User: The target is asparaginyl-tRNA synthetase from Gammaproteobacteria. How can a small binder satisfy the backbone hydrogen bonds of its strands while covering greasy side chains interspersed with charged ones?

Target: MSVVPVADVLQGRVAVDSEVTVRGWVRTRRDSKAGFSFLAVYDGSCFDPVQAVINNSLPNYNQEVLRLTTGCSVIVTGKVVLLRVRVKALRSRRPAWK

Starting minibinder: QIPILAIRSAEISISVIKETIENPEEVEQVDELFVLQRVLLQDDGKWYRFKIVAVFEDDGNTAQVVAAMRKRAKHQ

Modelled complex:
Amino acid sequence: MSVVPVADVLQGRVAVDSEVTVRGWVRTRRDSKAGFSFLAVYDGSCFDPVQAVINNSLPNYNQEVLRLTTGCSVIVTGKVVLLRVRVKALRSRRPAWK
Amino acid sequence: QIPILAIRSAEISISVIKETIENPEEVEQVDELFVLQRVLLQDDGKWYRFKIVAVFEDDGNTAQVVAAMRKRAKHQ
Repeated sequence: MSVVPVADVLQGRVAVDSEVTVRGWVRTRRDSKAGFSFLAVYDGSCFDPVQAVINNSLPNYNQEVLRLTTGCSVIVTGKVVLLRVRVKALRSRRPAWK
Repeated sequence: QIPILAIRSAEISISVIKETIENPEEVEQVDELFVLQRVLLQDDGKWYRFKIVAVFEDDGNTAQVVAAMRKRAKHQ
């Protein structure tokens, strides 16, 4: 397990399924009705943040995750996930999709 | 420390992920992220609710799967 820059995660320089730690600041937090929180974390290594996906089953979720707001400093440890799946999406049938 | 949620690919097959994305029963959009859910019967004879978090590429035919989870479900 190692601390890596956000840029390395986004550029695919970190092995898939490896466990890494990212240190930075919260850009946004969004919560899903399905029990996920999506934490955008940046560290100044690049413009774009990395997305941390957190399930509400995480111990101390209410105390540690739901209190996070923009600008909070965070240390996030987890596995790098990259899986691309070819799909027949409904987007071609919806005018609002690009 | 807050861990990044990892997919257990050996536990949730690509075909289940694809089915959930293509034929979801519930869809929620959070910015660019889509949360797609559906209930499926698995080979052990039990029903599970699968929850897939994905981002679609610009071509509309490729999903980057960010997370995949399941839980036991009651079949309706």

Advisor: The starting design pairs with the target's strands, covers target Phe36 and Phe38, and forms salt bridges with target Arg30 and Arg84. All structures and binding effects here are computed predictions, not measurements. Each step alters the baseline, the best binder so far.

User: Suppose we change isoleucine 2 to arginine. Does the binder become poorer?

Advisor: No, it is predicted to be about as good, so the baseline stays. This loop position goes from no steady contact to merely grazing target Leu10.

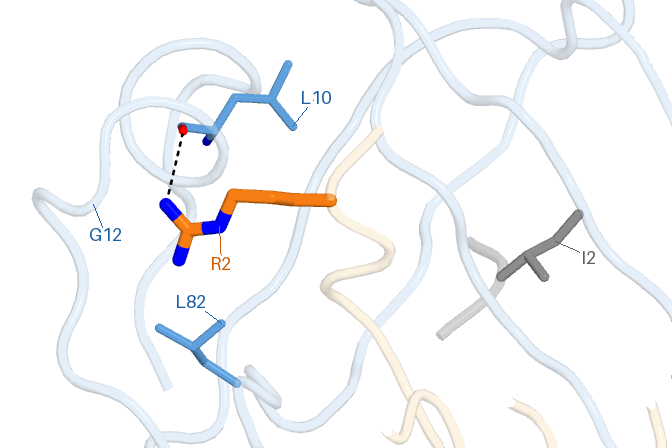
Isoleucine 2 to arginine, with the old side chain gray, the new one orange, and target Leu10, Gly12 and Leu82 blue. Dashes in these pictures mark polar contacts in a single prediction; the text follows the consensus of the predictions, so the two can differ.

User: Would proline 3 to asparagine, with threonine 62 to serine, make binding worse or better?

Advisor: Neither, by prediction, and neither is kept. Loop residue 3, previously without steady contact, brushes target Leu58. Strand residue 62 trades packing against target Arg84 for glancing contacts.

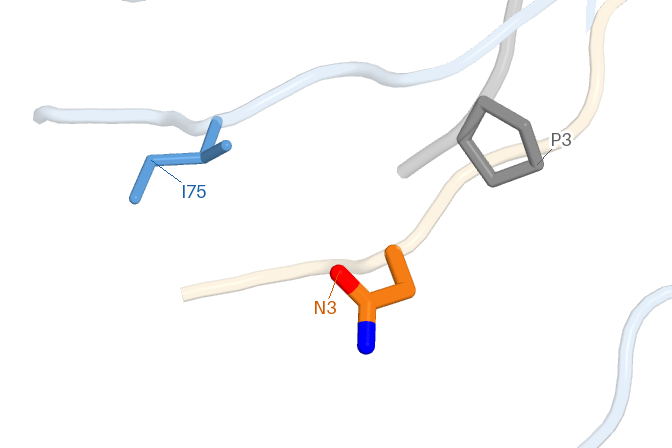
Proline 3 to asparagine, with target Ile75.

User: Would glutamine 37 to phenylalanine hurt binding?

Advisor: Yes, it's predicted to hurt, and is dropped. The glutamine, in the third strand, only skims target Ala34. The variant cannot be placed reliably, so contacts don't explain the loss.

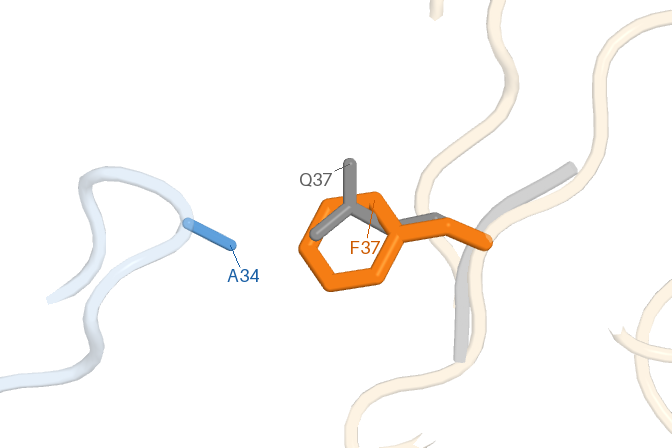
Glutamine 37 to phenylalanine, overlaid on the earlier pose, with target Ala34.

User: Consider arginine 8 to asparagine. Does it raise, lower or preserve binding?

Advisor: It raises predicted binding and joins the baseline. The loop arginine has no steady partner, whereas the shorter, neutral amide hydrogen-bonds to target Ser57. Binder Pro3 and Leu5 also gain packing, suggesting that the whole segment sits more snugly.

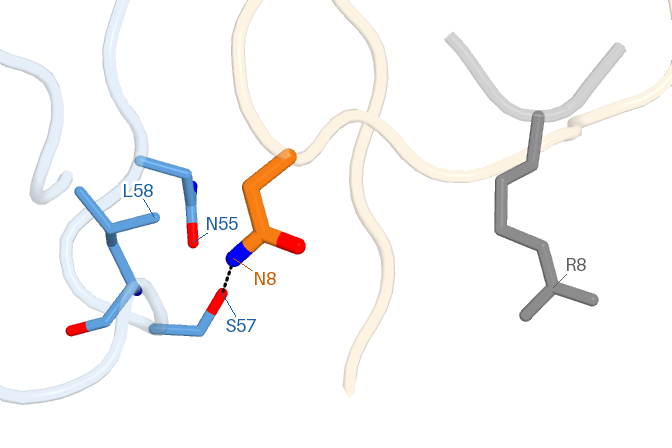
Arginine 8 to asparagine, with target Asn55, Ser57 and Leu58.

User: Suppose we change glutamine 64 to asparagine. Is the binder poorer?

Advisor: Yes, poorer in the model, so glutamine stays. This fifth-strand residue goes from lightly touching target Val81 through Arg84 to resting against target Leu82, which leaves the loss unexplained.

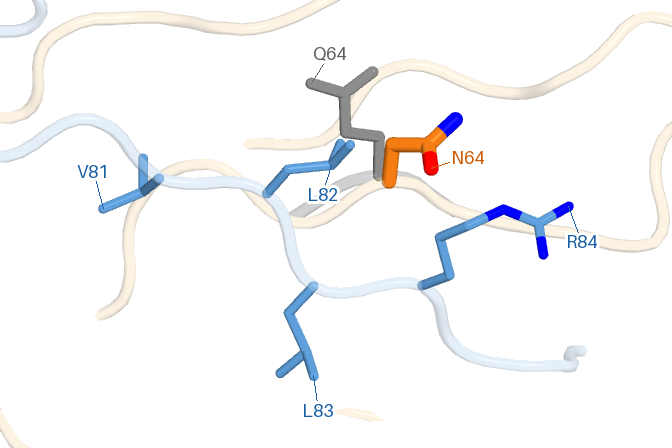
Glutamine 64 to asparagine, with target Val81 through Arg84.

User: Hypothetically, would phenylalanine 34 to valine plus valine 35 to threonine be worse or better?

Advisor: Far worse for predicted binding, and both are discarded. In the baseline's third strand, Phe34 grazes target Arg93, while Val35 lies against target Phe36 and Phe38. A threonine hydroxyl may suit those rings poorly, but the variant has no dependable pose and neither substitution is tested alone.

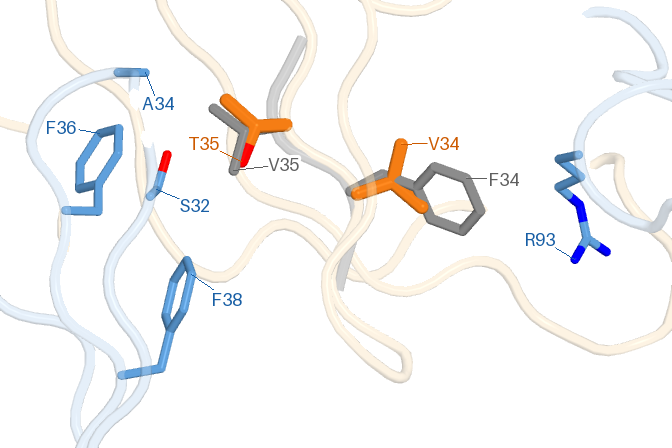
Phenylalanine 34 to valine and valine 35 to threonine, overlaid on the earlier pose, with target Phe36, Phe38 and Arg93.

User: Would methionine 69 to isoleucine hurt how the binder sticks?

Advisor: No real effect is expected, and methionine stays. Both side chains reach target Phe36 from the fifth strand, which may be enough, although isoleucine loses touch with target Asn55.

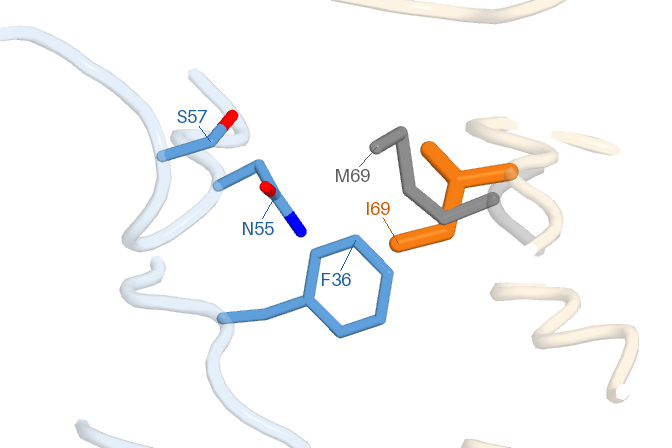
Methionine 69 to isoleucine, with target Phe36, Asn55 and Ser57.

User: Consider isoleucine 4 to tyrosine. Does binding rise, fall or hold?

Advisor: Predicted binding rises greatly, making this the baseline. Either residue, in the first strand, packs against target Gln51 and pairs its backbone with target Val81. Elsewhere, binder Leu36 gains packing with target Trp97, and binder Lys51 with target Ala34. The broader ring may cover the surface better, but its unchanged partners don't explain so large a gain.

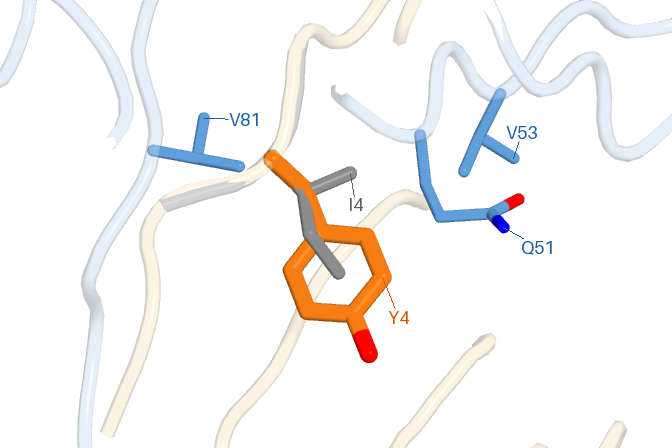
Isoleucine 4 to tyrosine, with target Gln51, Val53 and Val81.

User: Suppose we change the binder's valine 53 to phenylalanine. Does binding suffer?

Advisor: Yes, severely in the prediction, so valine stays. From the fourth strand, valine meets target Phe36 and Phe38, whereas phenylalanine meets target Ala34 and Phe36. Binder Val27 and Glu28 lose contacts too, suggesting that the ring is too bulky and displaces its surroundings.

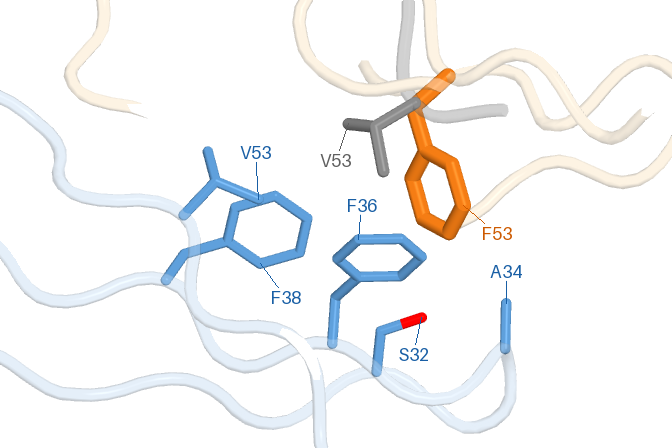
Valine 53 to phenylalanine, with target Ala34, Phe36 and Phe38.

User: Would glutamate 22 to glutamine make binding worse or better?

Advisor: Neither, as modelled, and the baseline stands. This helix residue keeps its contact with target Val87 but loses its packing and hydrogen bond with target Lys88, so those interactions appear dispensable.

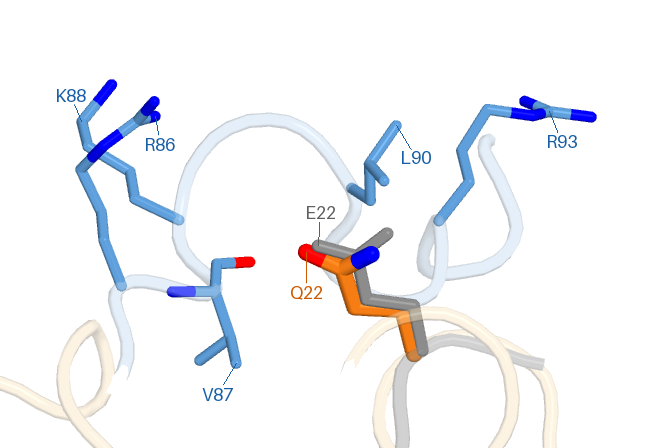
Glutamate 22 to glutamine, with target Arg86, Val87 and Lys88.

User: Would glutamate 11 to leucine, with alanine 63 to valine, hurt?

Advisor: No, the prediction shows little effect, and neither is adopted. Loop residue 11 loses a faint contact with target Lys79. Strand residue 63 keeps its backbone pairing with target Val85 and adds packing there.

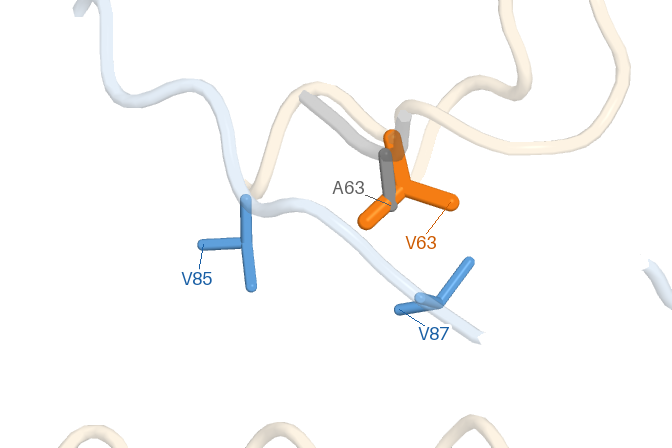
Alanine 63 to valine, with target Val85 and Val87.

User: Consider glutamate 28 to proline. Does it raise, lower or preserve binding?

Advisor: It lowers computed binding and is dropped. The second-strand glutamate lies against target Ser32 and Lys33 and hydrogen-bonds to the backbone of target Lys33 and Ala34. Proline only packs against that alanine, so the missing bonds plausibly explain the loss.

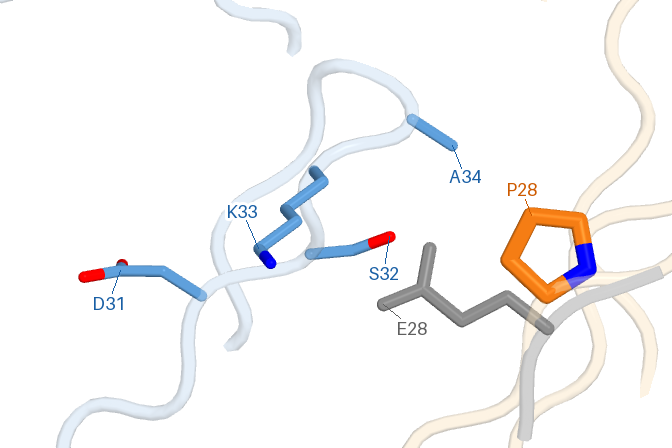
Glutamate 28 to proline, with target Asp31 through Ala34.

User: Suppose we change valine 66 to serine. Is this a poorer binder?

Advisor: Yes, by prediction, so valine remains. It sits in the fifth strand against target Val53, which serine hardly reaches. A small polar group probably covers that greasy spot less well.

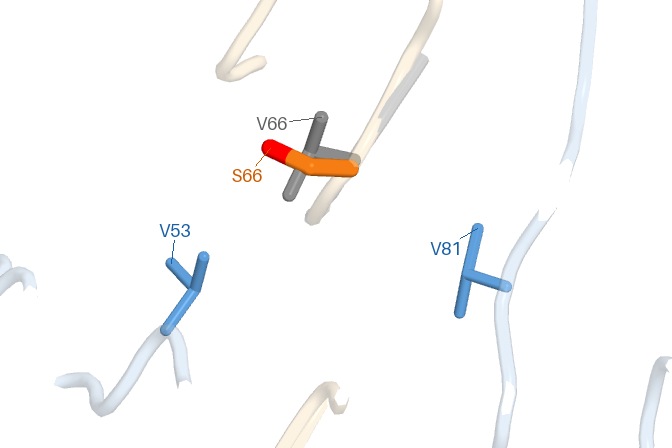
Valine 66 to serine, with target Val53 and Val81.

User: Hypothetically, is leucine 33 to valine worse or better?

Advisor: Neither is predicted, and the baseline holds. Both contact target Phe38 from the third strand, so a smaller hydrophobic residue seems adequate.

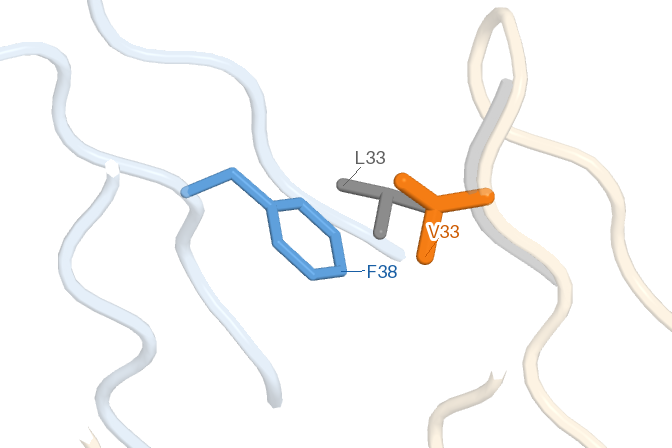
Leucine 33 to valine, with target Phe38.

User: Would leucine 33 to tyrosine, with lysine 51 to phenylalanine, hurt binding?

Advisor: No, this step is actually expected to help, and both enter the baseline. Binder Tyr33 still contacts target Phe38 and adds a hydrogen bond to target Gln51. In the fourth strand, Phe51 gives up lysine's hydrogen bond to the backbone of target Ala34 but keeps packing against target Ala34 and Phe36. Rings plausibly suit this aromatic patch, though neither substitution can be credited alone.

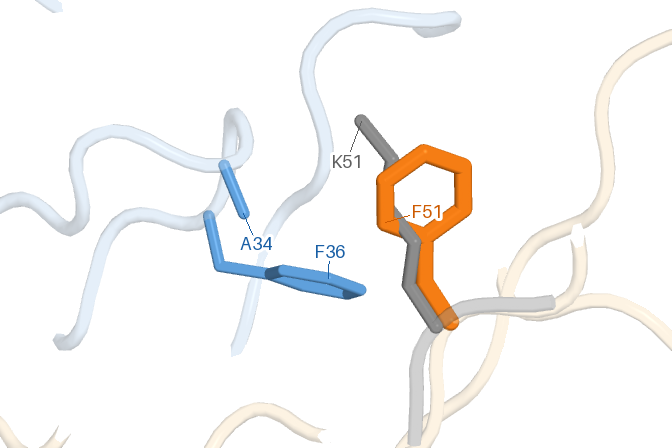
Lysine 51 to phenylalanine, with target Ala34 and Phe36.

User: Consider isoleucine 21 to valine with alanine 67 to glycine. Does binding rise, fall or hold?

Advisor: Predicted binding falls sharply, and both are rejected. Helix residue 21 still meets target Val87, but strand residue 67 loses target Val53, and binder Ile7, Asn8 and Ile14 lose contacts as well. Flexible glycine may loosen the strand, although the two effects aren't separated.

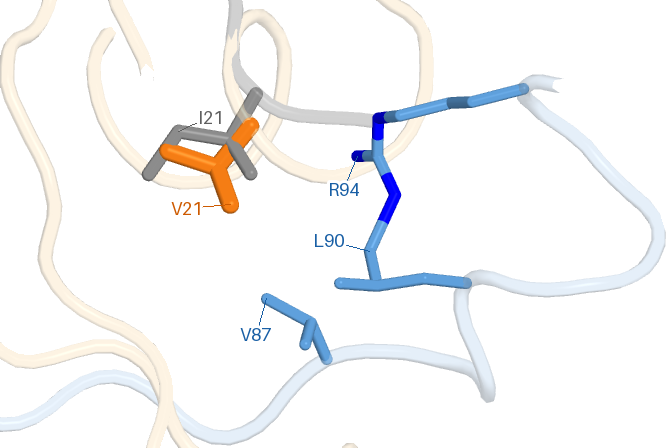
Isoleucine 21 to valine, with target Val87, Leu90 and Arg94.

User: Suppose we change valine 66 to leucine. Does the binder become poorer?

Advisor: No, it is modelled as about equal, so valine stays. Leucine packs against target Val53, which valine only brushes in this baseline. Taken with the serine result, this suggests that hydrophobic character matters more here than extra size.

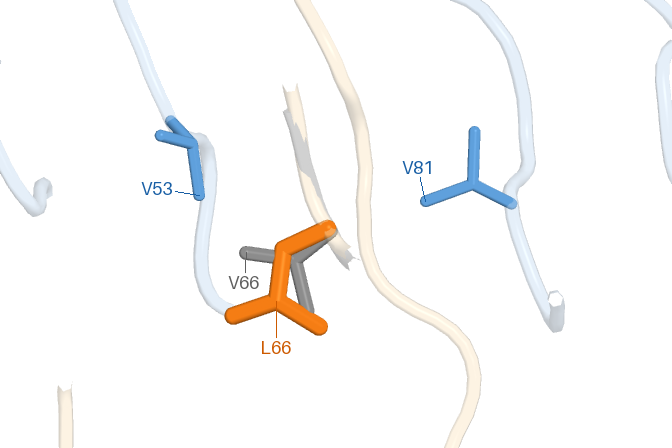
Valine 66 to leucine, with target Val53 and Val81.

User: Which design is best overall?

Advisor: The one combining arginine 8 to asparagine, isoleucine 4 to tyrosine, leucine 33 to tyrosine and lysine 51 to phenylalanine. It is predicted to bind far better than the start, with a confidently modelled interface.

Its sequence: QIPYLAINSAEISISVIKETIENPEEVEQVDEYFVLQRVLLQDDGKWYRFFIVAVFEDDGNTAQVVAAMRKRAKHQ

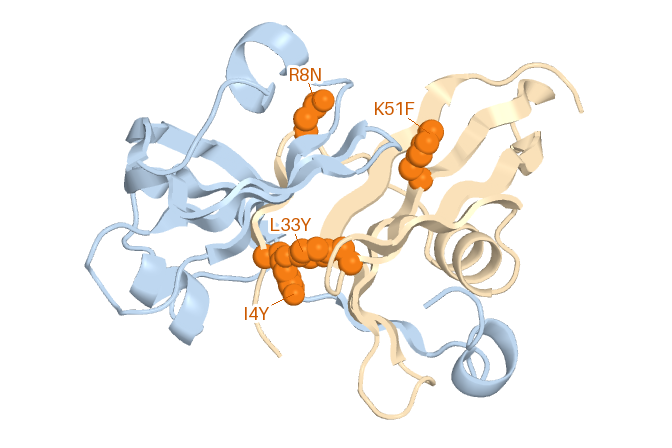
The final complex, with the target pale blue, the binder pale orange and the substituted side chains as orange spheres.

User: What does this target want from a binder?

Advisor: The predictions favor backbone pairing through the binder's first and fifth strands, supported by hydrophobic Leu5, Ile7 and Val65. They prefer tyrosine at binder position 4, against target Gln51, and a short hydrogen-bonding amide at 8, beside target Asn55 and Ser57.

Over target Phe36 and Phe38, they favor compact valines at binder positions 35 and 53, alongside the aromatic pair Tyr33 and Phe51. Binder Glu28 supplies hydrogen bonds to the nearby target backbone, while positions 66 and 69 accept more than one hydrophobic side chain.

They argue against phenylalanine at binder positions 37 or 53, proline at 28, asparagine at 64 and serine at 66, and strongly against combining Val34 with Thr35 or Val21 with Gly67.